Q: Let's start with the two molecules. The target is a DUF3168 domain-containing protein from Pseudomonas, and the binder is an antibody Fv made of a VH and a VL.
Target sequence: MASQFDALMQQADDVLFRTFGEAGGCTYTAPGGAAAPVAVEVIVNRNAQVAGADGLFYTVQFLAELRLHQISPKRDGLLSLPDGRYRLEKPVDSDGLVERWSLLPVR
Starting design, VH and VL: VH: EVQLQQSGADLVKPGASVKLSCTASGFSITDNYMHWVKQRPEQGLEWIGRILAYDGSTKYDPKFQGKATITTDTSSNTAYLQLSSLTSEDTAVYYCASEEAPSPDAFDYWGQGTSVTVSS VL: DIQMTQSPASLSASVGETVTITCRASGNIGNELAWYQQKQGKSPQLLVYSASNLADGVPSRFSGSGSGTQYSLKINSLQPEDFGSYYCQHLYSYPFTFGGGTKLEIK

Predicted complex (target, then binder):
Amino acid sequence: MASQFDALMQQADDVLFRTFGEAGGCTYTAPGGAAAPVAVEVIVNRNAQVAGADGLFYTVQFLAELRLHQISPKRDGLLSLPDGRYRLEKPVDSDGLVERWSLLPVR
Amino acid sequence: EVQLQQSGADLVKPGASVKLSCTASGFSITDNYMHWVKQRPEQGLEWIGRILAYDGSTKYDPKFQGKATITTDTSSNTAYLQLSSLTSEDTAVYYCASEEAPSPDAFDYWGQGTSVTVSS
Amino acid sequence: DIQMTQSPASLSASVGETVTITCRASGNIGNELAWYQQKQGKSPQLLVYSASNLADGVPSRFSGSGSGTQYSLKINSLQPEDFGSYYCQHLYSYPFTFGGGTKLEIK
């Protein structure tokens, strides 16, 4: 059973993803031959500033926010968005409900 | 039973190329990453790179970019490592290993290793 | 690229002793760490994945722990079959580098 805090944060995330998320039709496909695409809600921040391990900020060209109740994001997973396809590169951080990942575009 | 069977030892001359093979049985390589690892005498393990056999995509450690080429043949369930422009630094045992996609993140099965000796 | 610093490089111990091997990553690897055992003349074998999960068939006297940049492998009550070399590896982002290894020898 999720905590009351987790339930409230998920409700807040529902609003954020509805408001700021990419248009419908986004899918995530896990790496591997048997994986099927899963519909996802995703927020993509372009040229996002992220704090590095040295305390200095660095720019992530494509930073995706992914909901963990929808998918379990993995390195090399494929994210199909309205503007193109992307591979998940590195996890950046997680709050247990949303996980942020850098993306690499795929032609 | 799951097994990765590697090709036999090679003795090669400097400047030549060699192509090592790694044939899987008991599973399909299309469901896996296939990795290659180098171990020189009295040295540790070095990750060379990997191929995701499903889509053929590769990643290499920068130290091996241009030295190593990883390919697969899904019809024979085999991964390959080609090493070019061989030098004495390439004398080592080379292992193949599988990693199930998408998880867990670890090298589950290892081949027996192939010894490559580059003689002057 | 993330570098793995493994210590000690060599270790002598007697059957029945408890030993601990450590790995430090140059950046946070999010528990994406594996431990391998390599006996003399043999290929490596997986012991631990995801920092703390024992692979199938690995005795419970092995345990992995840690988070962030600091990780440990503990071997309780050493047995004769435990002597050999041990390697950590991160699987957080490419390239997947190994630690330098620890040779565990019988005293």
How does this design sit on the target?

A: Numbering runs sequentially along each chain. In the starting model, VH covers a target loop around Ala30 to Ala34, and both chains meet the stretch from Lys74 to Asp76. VH Arg50 forms a salt bridge with target Asp76, while VH Asp55 pairs with target Arg87. VH Glu99 and Asp105 both pair with target Arg75. On the VL side, Tyr94 hydrogen-bonds to and packs against target Arg75 and Asp76, Tyr92 and Ser93 rest on target Pro91 and Lys90, and Phe96 packs on Arg75. The structures are computed, and every verdict on binding is likewise a prediction drawn from a modelled interface, not a measurement.

Q: Take the starting design as the parent. What happens with VH p.Tyr33Lys in CDR-H1 and VH p.Glu99Gln in CDR-H3?

A: Computed binding goes down sharply, so the parent stays. In the parent, Tyr33 hydrogen-bonds to and packs on target Asp76, and Glu99 holds its salt bridge with target Arg75. The mutant yields no reliable pose, so its new contacts can't be read. A likely factor is that Gln99 has no charge to offer Arg75, but the two changes aren't separated.

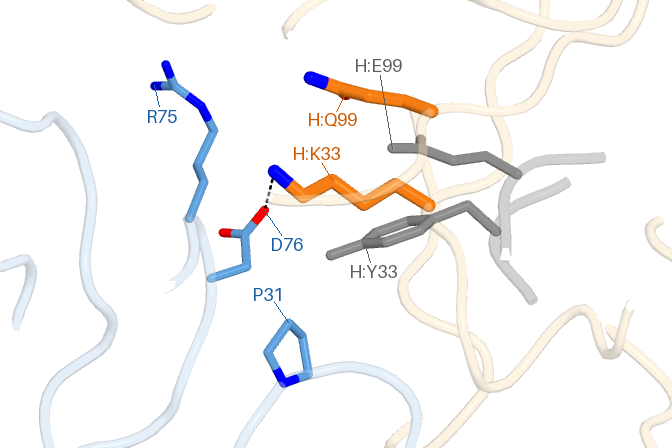
VH p.Tyr33Lys and p.Glu99Gln near target Pro31, Arg75 and Asp76, with old side chains in gray, new ones in orange and target residues in blue. Throughout, dashed lines are the polar contacts of just the one model drawn; only those that persist from model to model count as bonds in the text.

Q: Next, VH p.Ala101Gly in CDR-H3 with VL p.Leu91Asp in CDR-L3?

A: This mutant is inferior by the score, and the parent is kept. Ala101 only grazes target Pro31 and Gly32. Leu91 uses its backbone, not its side chain, to hydrogen-bond to target Arg75. With no dependable model of the mutant, the contacts don't explain the loss, particularly as an acid near an arginine might have been expected to help.

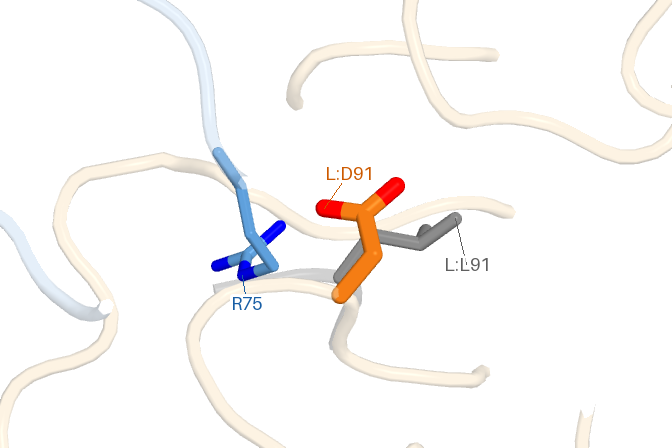
VL p.Leu91Asp beside target Arg75.

Q: What about VH p.Asp55Tyr in CDR-H2 together with VL p.Phe96Glu in CDR-L3?

A: The pair is predicted to diminish binding greatly, and the parent is unchanged. Asp55 is the salt-bridge partner of target Arg87, and Phe96 packs on target Arg75. The model doesn't settle on a trustworthy pose for the mutant. Tyrosine is neutral, so losing the charge opposite Arg87 probably hurts; what Glu96 contributes is unclear.

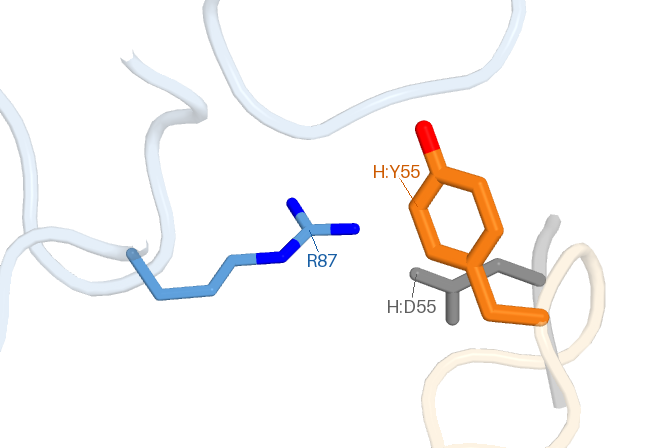
VH p.Asp55Tyr by target Arg87, with the mutant laid onto the parent's pose.

Q: And VH p.Asp55Gln with VH p.Asp105Leu in CDR-H3?

A: Expected to be a much weaker binder, this mutant is set aside. In the parent, both aspartates face arginines: Asp55 pairs with target Arg87 and Asp105 with target Arg75. Neither glutamine nor leucine carries a charge, so both salt bridges should be lost, which is a plausible reason for the drop. No confident model exists to show what replaces them.

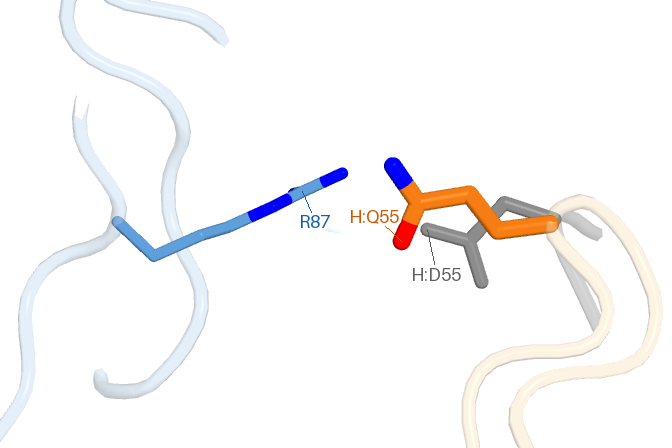
VH p.Asp55Gln by target Arg87, with the mutant laid onto the parent's pose.

Q: Now VH p.Asp55Glu and VL p.Phe96Leu?

A: This combination is predicted to boost binding, and it becomes the new parent. Glu55 keeps the salt bridge with target Arg87, and Leu96 still packs on target Arg75. Elsewhere, VH Tyr33 now packs on target Pro31 and Lys74, and the side chain of VH Tyr54 hydrogen-bonds to the backbone of target Gly32, while VH Pro102 loses its packing on Pro31. Both changes preserve the character of the original contact, one acidic and one hydrophobic, but the gain can't be assigned to either.

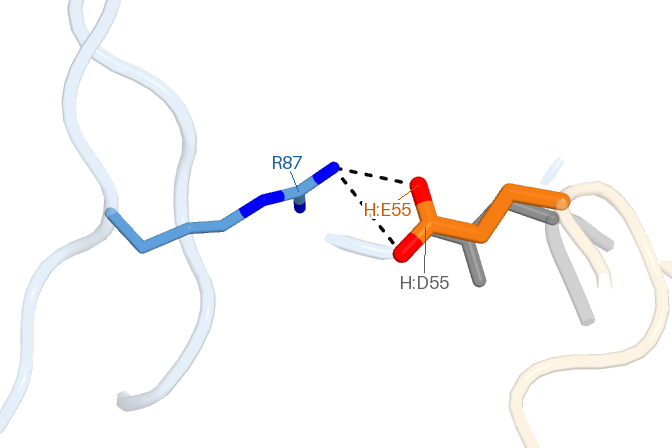
VH p.Asp55Glu by target Arg87.

Q: From that parent, how do VH p.Leu52Val and VH p.Glu55Arg, both in CDR-H2, fare?

A: They are predicted to be strongly deleterious together, so the parent holds its place. Leu52 packs on target Asp76, and Glu55 pairs with target Arg87. The mutant has no reliable pose. Arg55 would put a positive charge where a negative one met Arg87, so repulsion is the likeliest problem, though the smaller Val52 may add to it.

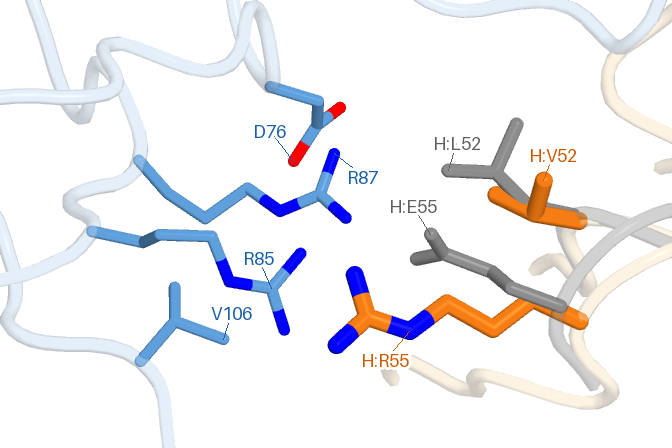
VH p.Glu55Arg and p.Leu52Val near target Asp76, Arg85, Arg87 and Val106, with the mutant laid onto the parent's pose.

Q: Then VH p.Glu99Met in CDR-H3 and VL p.Tyr94Asn in CDR-L3?

A: By the score, this mutant is far inferior to the parent, which remains. In the parent, Glu99 forms salt bridges with target Lys74 and Arg75, while Tyr94 hydrogen-bonds to and packs on target Arg75 and Asp76. Methionine has no charge and asparagine no aromatic ring, so both anchors are probably weakened. The mutant's own contacts can't be modelled with confidence.

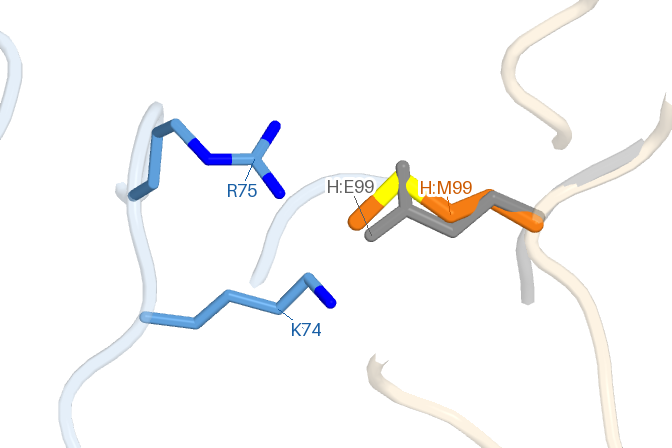
VH p.Glu99Met near target Lys74 and Arg75, with the mutant laid onto the parent's pose.

Q: Does VH p.Ser103Arg in CDR-H3 with VL p.Ser93Asp in CDR-L3 change anything?

A: The prediction is neutral, and the parent is retained. Ser103 makes only slight contact with target Lys74. Arg103 does much more: it packs on target Pro73 and Lys74, its side chain hydrogen-bonds to the Pro73 backbone, and it forms a salt bridge with the target's own Glu99. VL Asp93 keeps the packing on target Lys90 and adds a salt bridge there. Against this, VH Tyr54 loses its hydrogen bond to the Gly32 backbone. The contacts don't fully explain why so many additions bring no predicted gain.

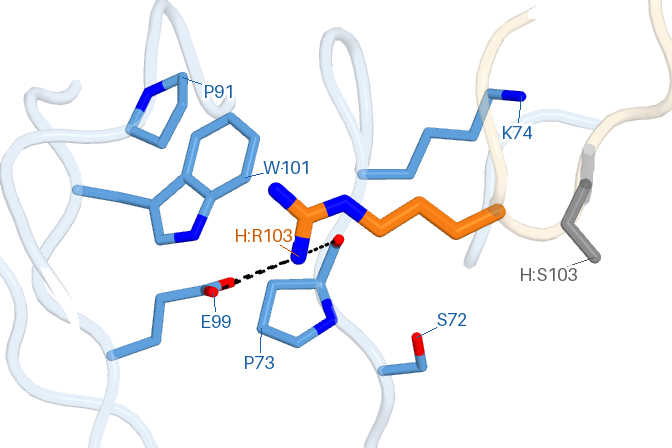
VH p.Ser103Arg near target Ser72, Pro73, Lys74, Pro91, Glu99 and Trp101.

Q: What of VH p.Glu99Trp and VH p.Ser103Phe, two aromatics in CDR-H3?

A: Computed binding falls a long way, and the parent stands. Glu99 is the acid paired with target Lys74 and Arg75, and Ser103 lies lightly against Lys74. No usable pose emerges for the mutant. Tryptophan can't supply the negative charge that this basic patch meets in the parent, which probably matters, but the bulky Phe103 may also play a part.

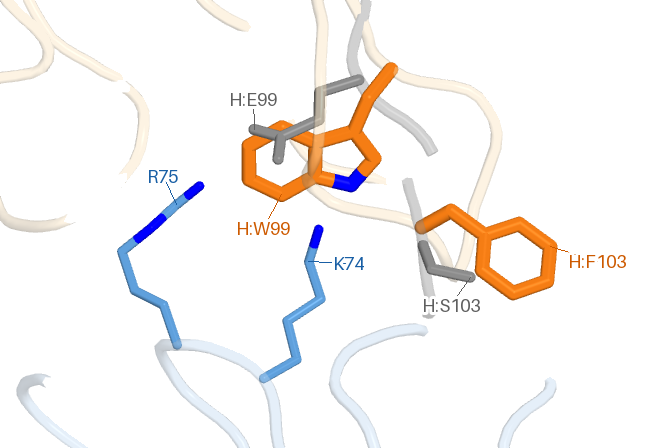
VH p.Glu99Trp and p.Ser103Phe near target Lys74 and Arg75, with the mutant laid onto the parent's pose.

Q: Next come two serines: VH p.Pro102Ser in CDR-H3 and VL p.Tyr92Ser in CDR-L3?

A: This mutant is expected to be a stronger binder, and it takes over as the parent. Position 102 makes only light contact before and after. Ser92 still packs on target Pro91, but gives up tyrosine's packing on Lys90 and its hydrogen bond to the Pro91 backbone. The pose shifts: VH Pro104 now packs on target Lys74 and VL Glu32 forms a salt bridge with it, while VH Thr30 loses a backbone hydrogen bond with Gly33 and VH Tyr33 loses contacts with Lys74 and the Arg75 backbone. With contacts both won and lost, the source of the gain stays open.

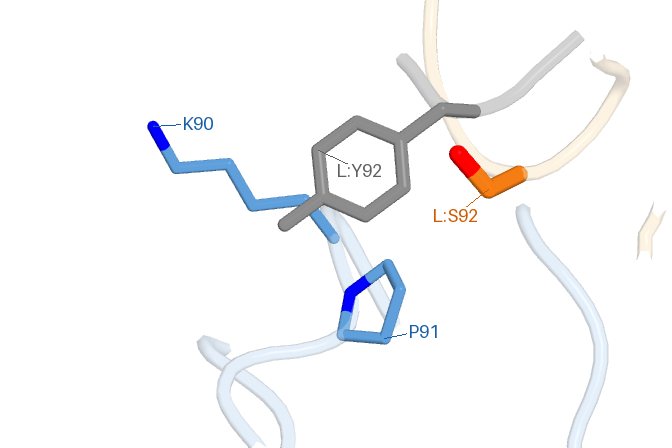
VL p.Tyr92Ser near target Lys90 and Pro91.

Q: On this parent, what do VH p.Tyr33Leu in CDR-H1 and VH p.Ala101Gly in CDR-H3 do?

A: Binding is predicted to stay about level, so the parent isn't replaced. Tyr33 packs on target Pro31 and hydrogen-bonds to Asp76; Leu33 packs on both but can't make that side-chain hydrogen bond. Gly101, like Ala101, makes only light contact. The pose shifts again, restoring the Thr30 bond with Gly33 and giving VH Glu99 a salt bridge with Lys74, but losing the Lys74 contacts of VH Pro104 and VL Glu32. These exchanges may roughly cancel.

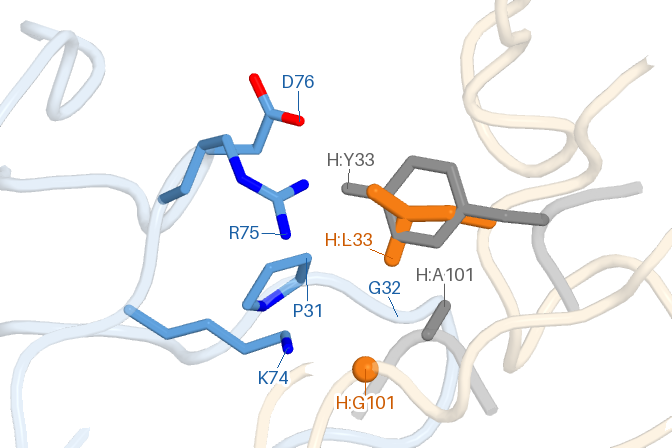
VH p.Tyr33Leu and p.Ala101Gly near target Pro31, Gly32, Lys74, Arg75 and Asp76.

Q: And VH p.Glu99Gly with VL p.Tyr94Gln?

A: A large predicted loss; the parent is kept. Glu99 forms a salt bridge with target Arg75, and Tyr94 packs on Arg75 and Asp76 while hydrogen-bonding to Asp76. Glycine removes the acid altogether, and glutamine, though polar, lacks the aromatic ring. Either could be costly, and without a reliable pose the two can't be told apart.

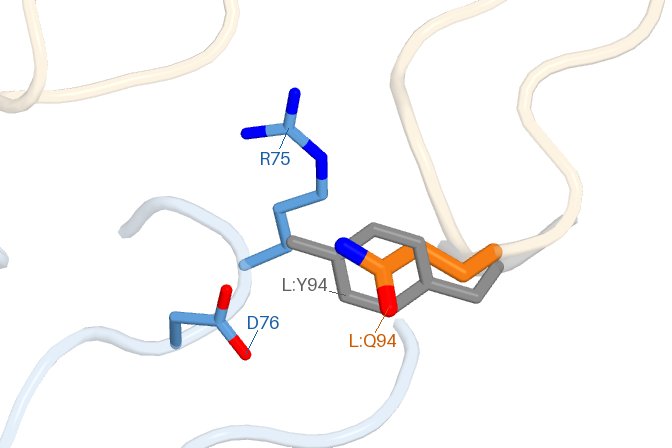
VL p.Tyr94Gln near target Arg75 and Asp76, with the mutant laid onto the parent's pose.

Q: How about VH p.Asp105Tyr in CDR-H3 and VL p.Ser93Asn in CDR-L3?

A: The score puts this mutant below the parent, which carries on. Here the mutant's contacts are visible. Asp105 has a salt bridge with target Lys74, whereas Tyr105 merely packs on that lysine. VL Asn93 packs on target Lys90 just as Ser93 does. The lost charge pairing at 105 is the clearest difference, though the partner change isn't ruled out.

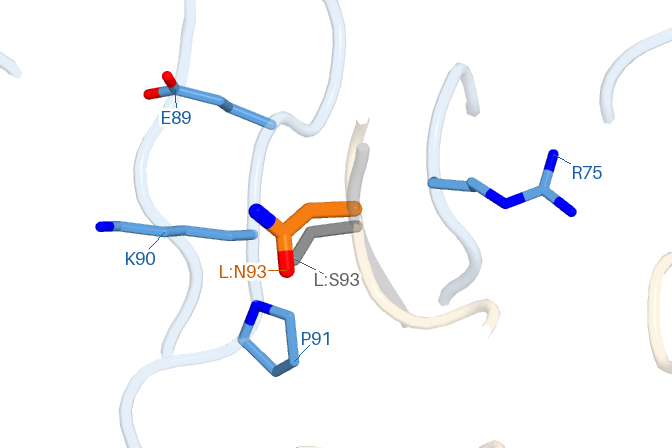
VL p.Ser93Asn near target Arg75, Glu89, Lys90 and Pro91.

Q: What if VH p.Tyr33Leu is paired with VH p.Ser102Pro?

A: No real change is predicted, and the parent stays. Leu33 keeps the packing on target Pro31 without the hydrogen bond to Asp76, and Pro102 touches the target as lightly as Ser102. In the shifted pose, VH Ala101 packs on Pro31 and VH Glu99 reaches Lys74, while VL Ser92 loses its packing on Pro91 and VL Glu32 its salt bridge with Lys74. Again, gains and losses seem to offset each other.

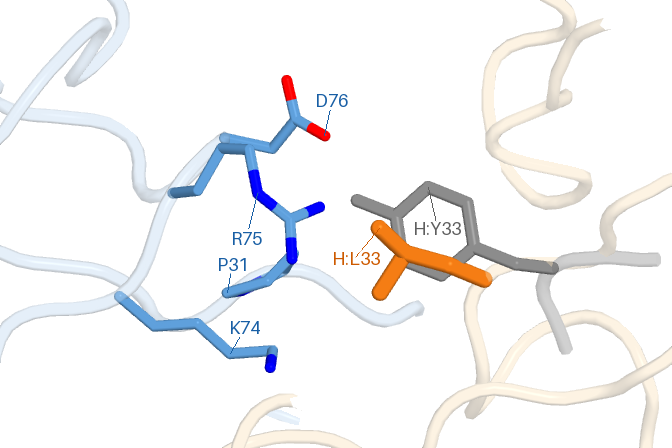
VH p.Tyr33Leu near target Pro31, Lys74, Arg75 and Asp76.

Q: And VH p.Tyr33Leu with VL p.Gly30Phe in CDR-L1?

A: Predicted to be beneficial, this pair gives a new parent. Gly30 has no steady contact with the target, whereas Phe30 packs on target Pro91, Val92 and Asp93. Leu33 again packs on Pro31 and forgoes the Asp76 hydrogen bond. VH Asp31 gains a side-chain hydrogen bond to the Ala34 backbone, and VH Tyr54 packs on Pro31, though the Lys74 contacts of VH Pro104 and VL Glu32 go. Phe30's new hydrophobic surface is a likely contributor, since Leu33 was neutral in two other pairings, but no mutant tests Phe30 alone.

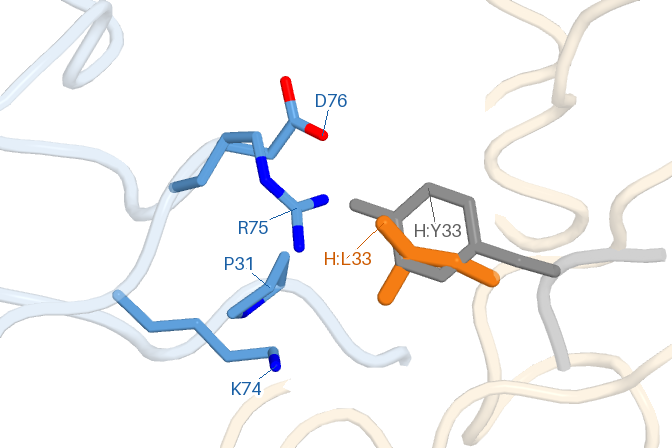
VH p.Tyr33Leu near target Pro31, Lys74, Arg75 and Asp76.

Q: From there, VH p.Arg50His in CDR-H2 and VL p.Tyr94Ser in CDR-L3?

A: This is expected to be a weaker binder, and the parent isn't displaced. Arg50 has a salt bridge with target Asp76; His50 only skims Arg75 and Asp76. Tyr94 hydrogen-bonds to and packs on those same two residues, while Ser94 barely meets Arg75. VH Lys59 picks up a salt bridge with Asp76 and VH Leu52 packs on Pro31, yet these don't appear to compensate for two weakened anchors.

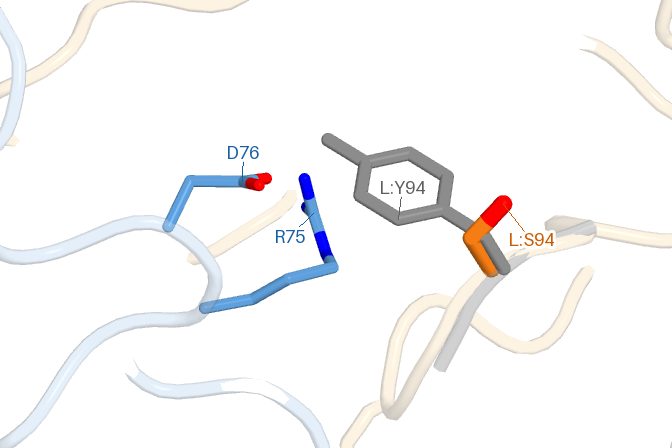
VL p.Tyr94Ser near target Arg75 and Asp76.

Q: Which design comes out on top, then?

A: The parent from the Leu33 and Phe30 pair is the overall best, and it is predicted to bind far better than the starting design. It carries VH Leu33, Glu55 and Ser102, and VL Phe30, Ser92 and Leu96.
Final design, VH and VL: VH: EVQLQQSGADLVKPGASVKLSCTASGFSITDNLMHWVKQRPEQGLEWIGRILAYEGSTKYDPKFQGKATITTDTSSNTAYLQLSSLTSEDTAVYYCASEEASSPDAFDYWGQGTSVTVSS VL: DIQMTQSPASLSASVGETVTITCRASGNIFNELAWYQQKQGKSPQLLVYSASNLADGVPSRFSGSGSGTQYSLKINSLQPEDFGSYYCQHLSSYPLTFGGGTKLEIK

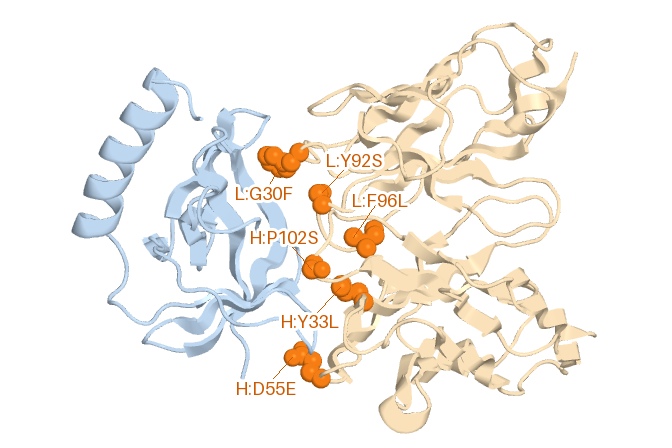
The whole final complex, with the target in pale blue, the binder in pale orange and the side chains that differ from the start as orange spheres.

Q: So what does this target want from a binder?

A: The predictions favor matching its charges first. Target Lys74, Arg75 and Arg87 call for acids: glutamate at VH 99, aspartate at VH 105, and aspartate or glutamate at VH 55. Every mutant that removes one of these acids scores worse, though always alongside another change. Target Asp76 favors arginine at VH 50, tested only once and in a pair.

VL 94 favors tyrosine, which combines an aromatic ring with hydrogen bonding; asparagine, glutamine and serine all appear in weaker pairs. Along target Pro91 to Asp93, an aromatic at VL 30 looks useful. A hydrophobic residue suits VL 96, where leucine can replace phenylalanine, and VH 33 accepts leucine in place of tyrosine.

Other positions look more forgiving. Serine is accepted at VL 92, and VH 102 takes proline or serine. Extra charged contacts from VH 103 and VL 93 bring no predicted gain. What to avoid, above all, is a neutral or basic residue where an acid faces the target's lysine and arginines, and the loss of the tyrosine at VL 94.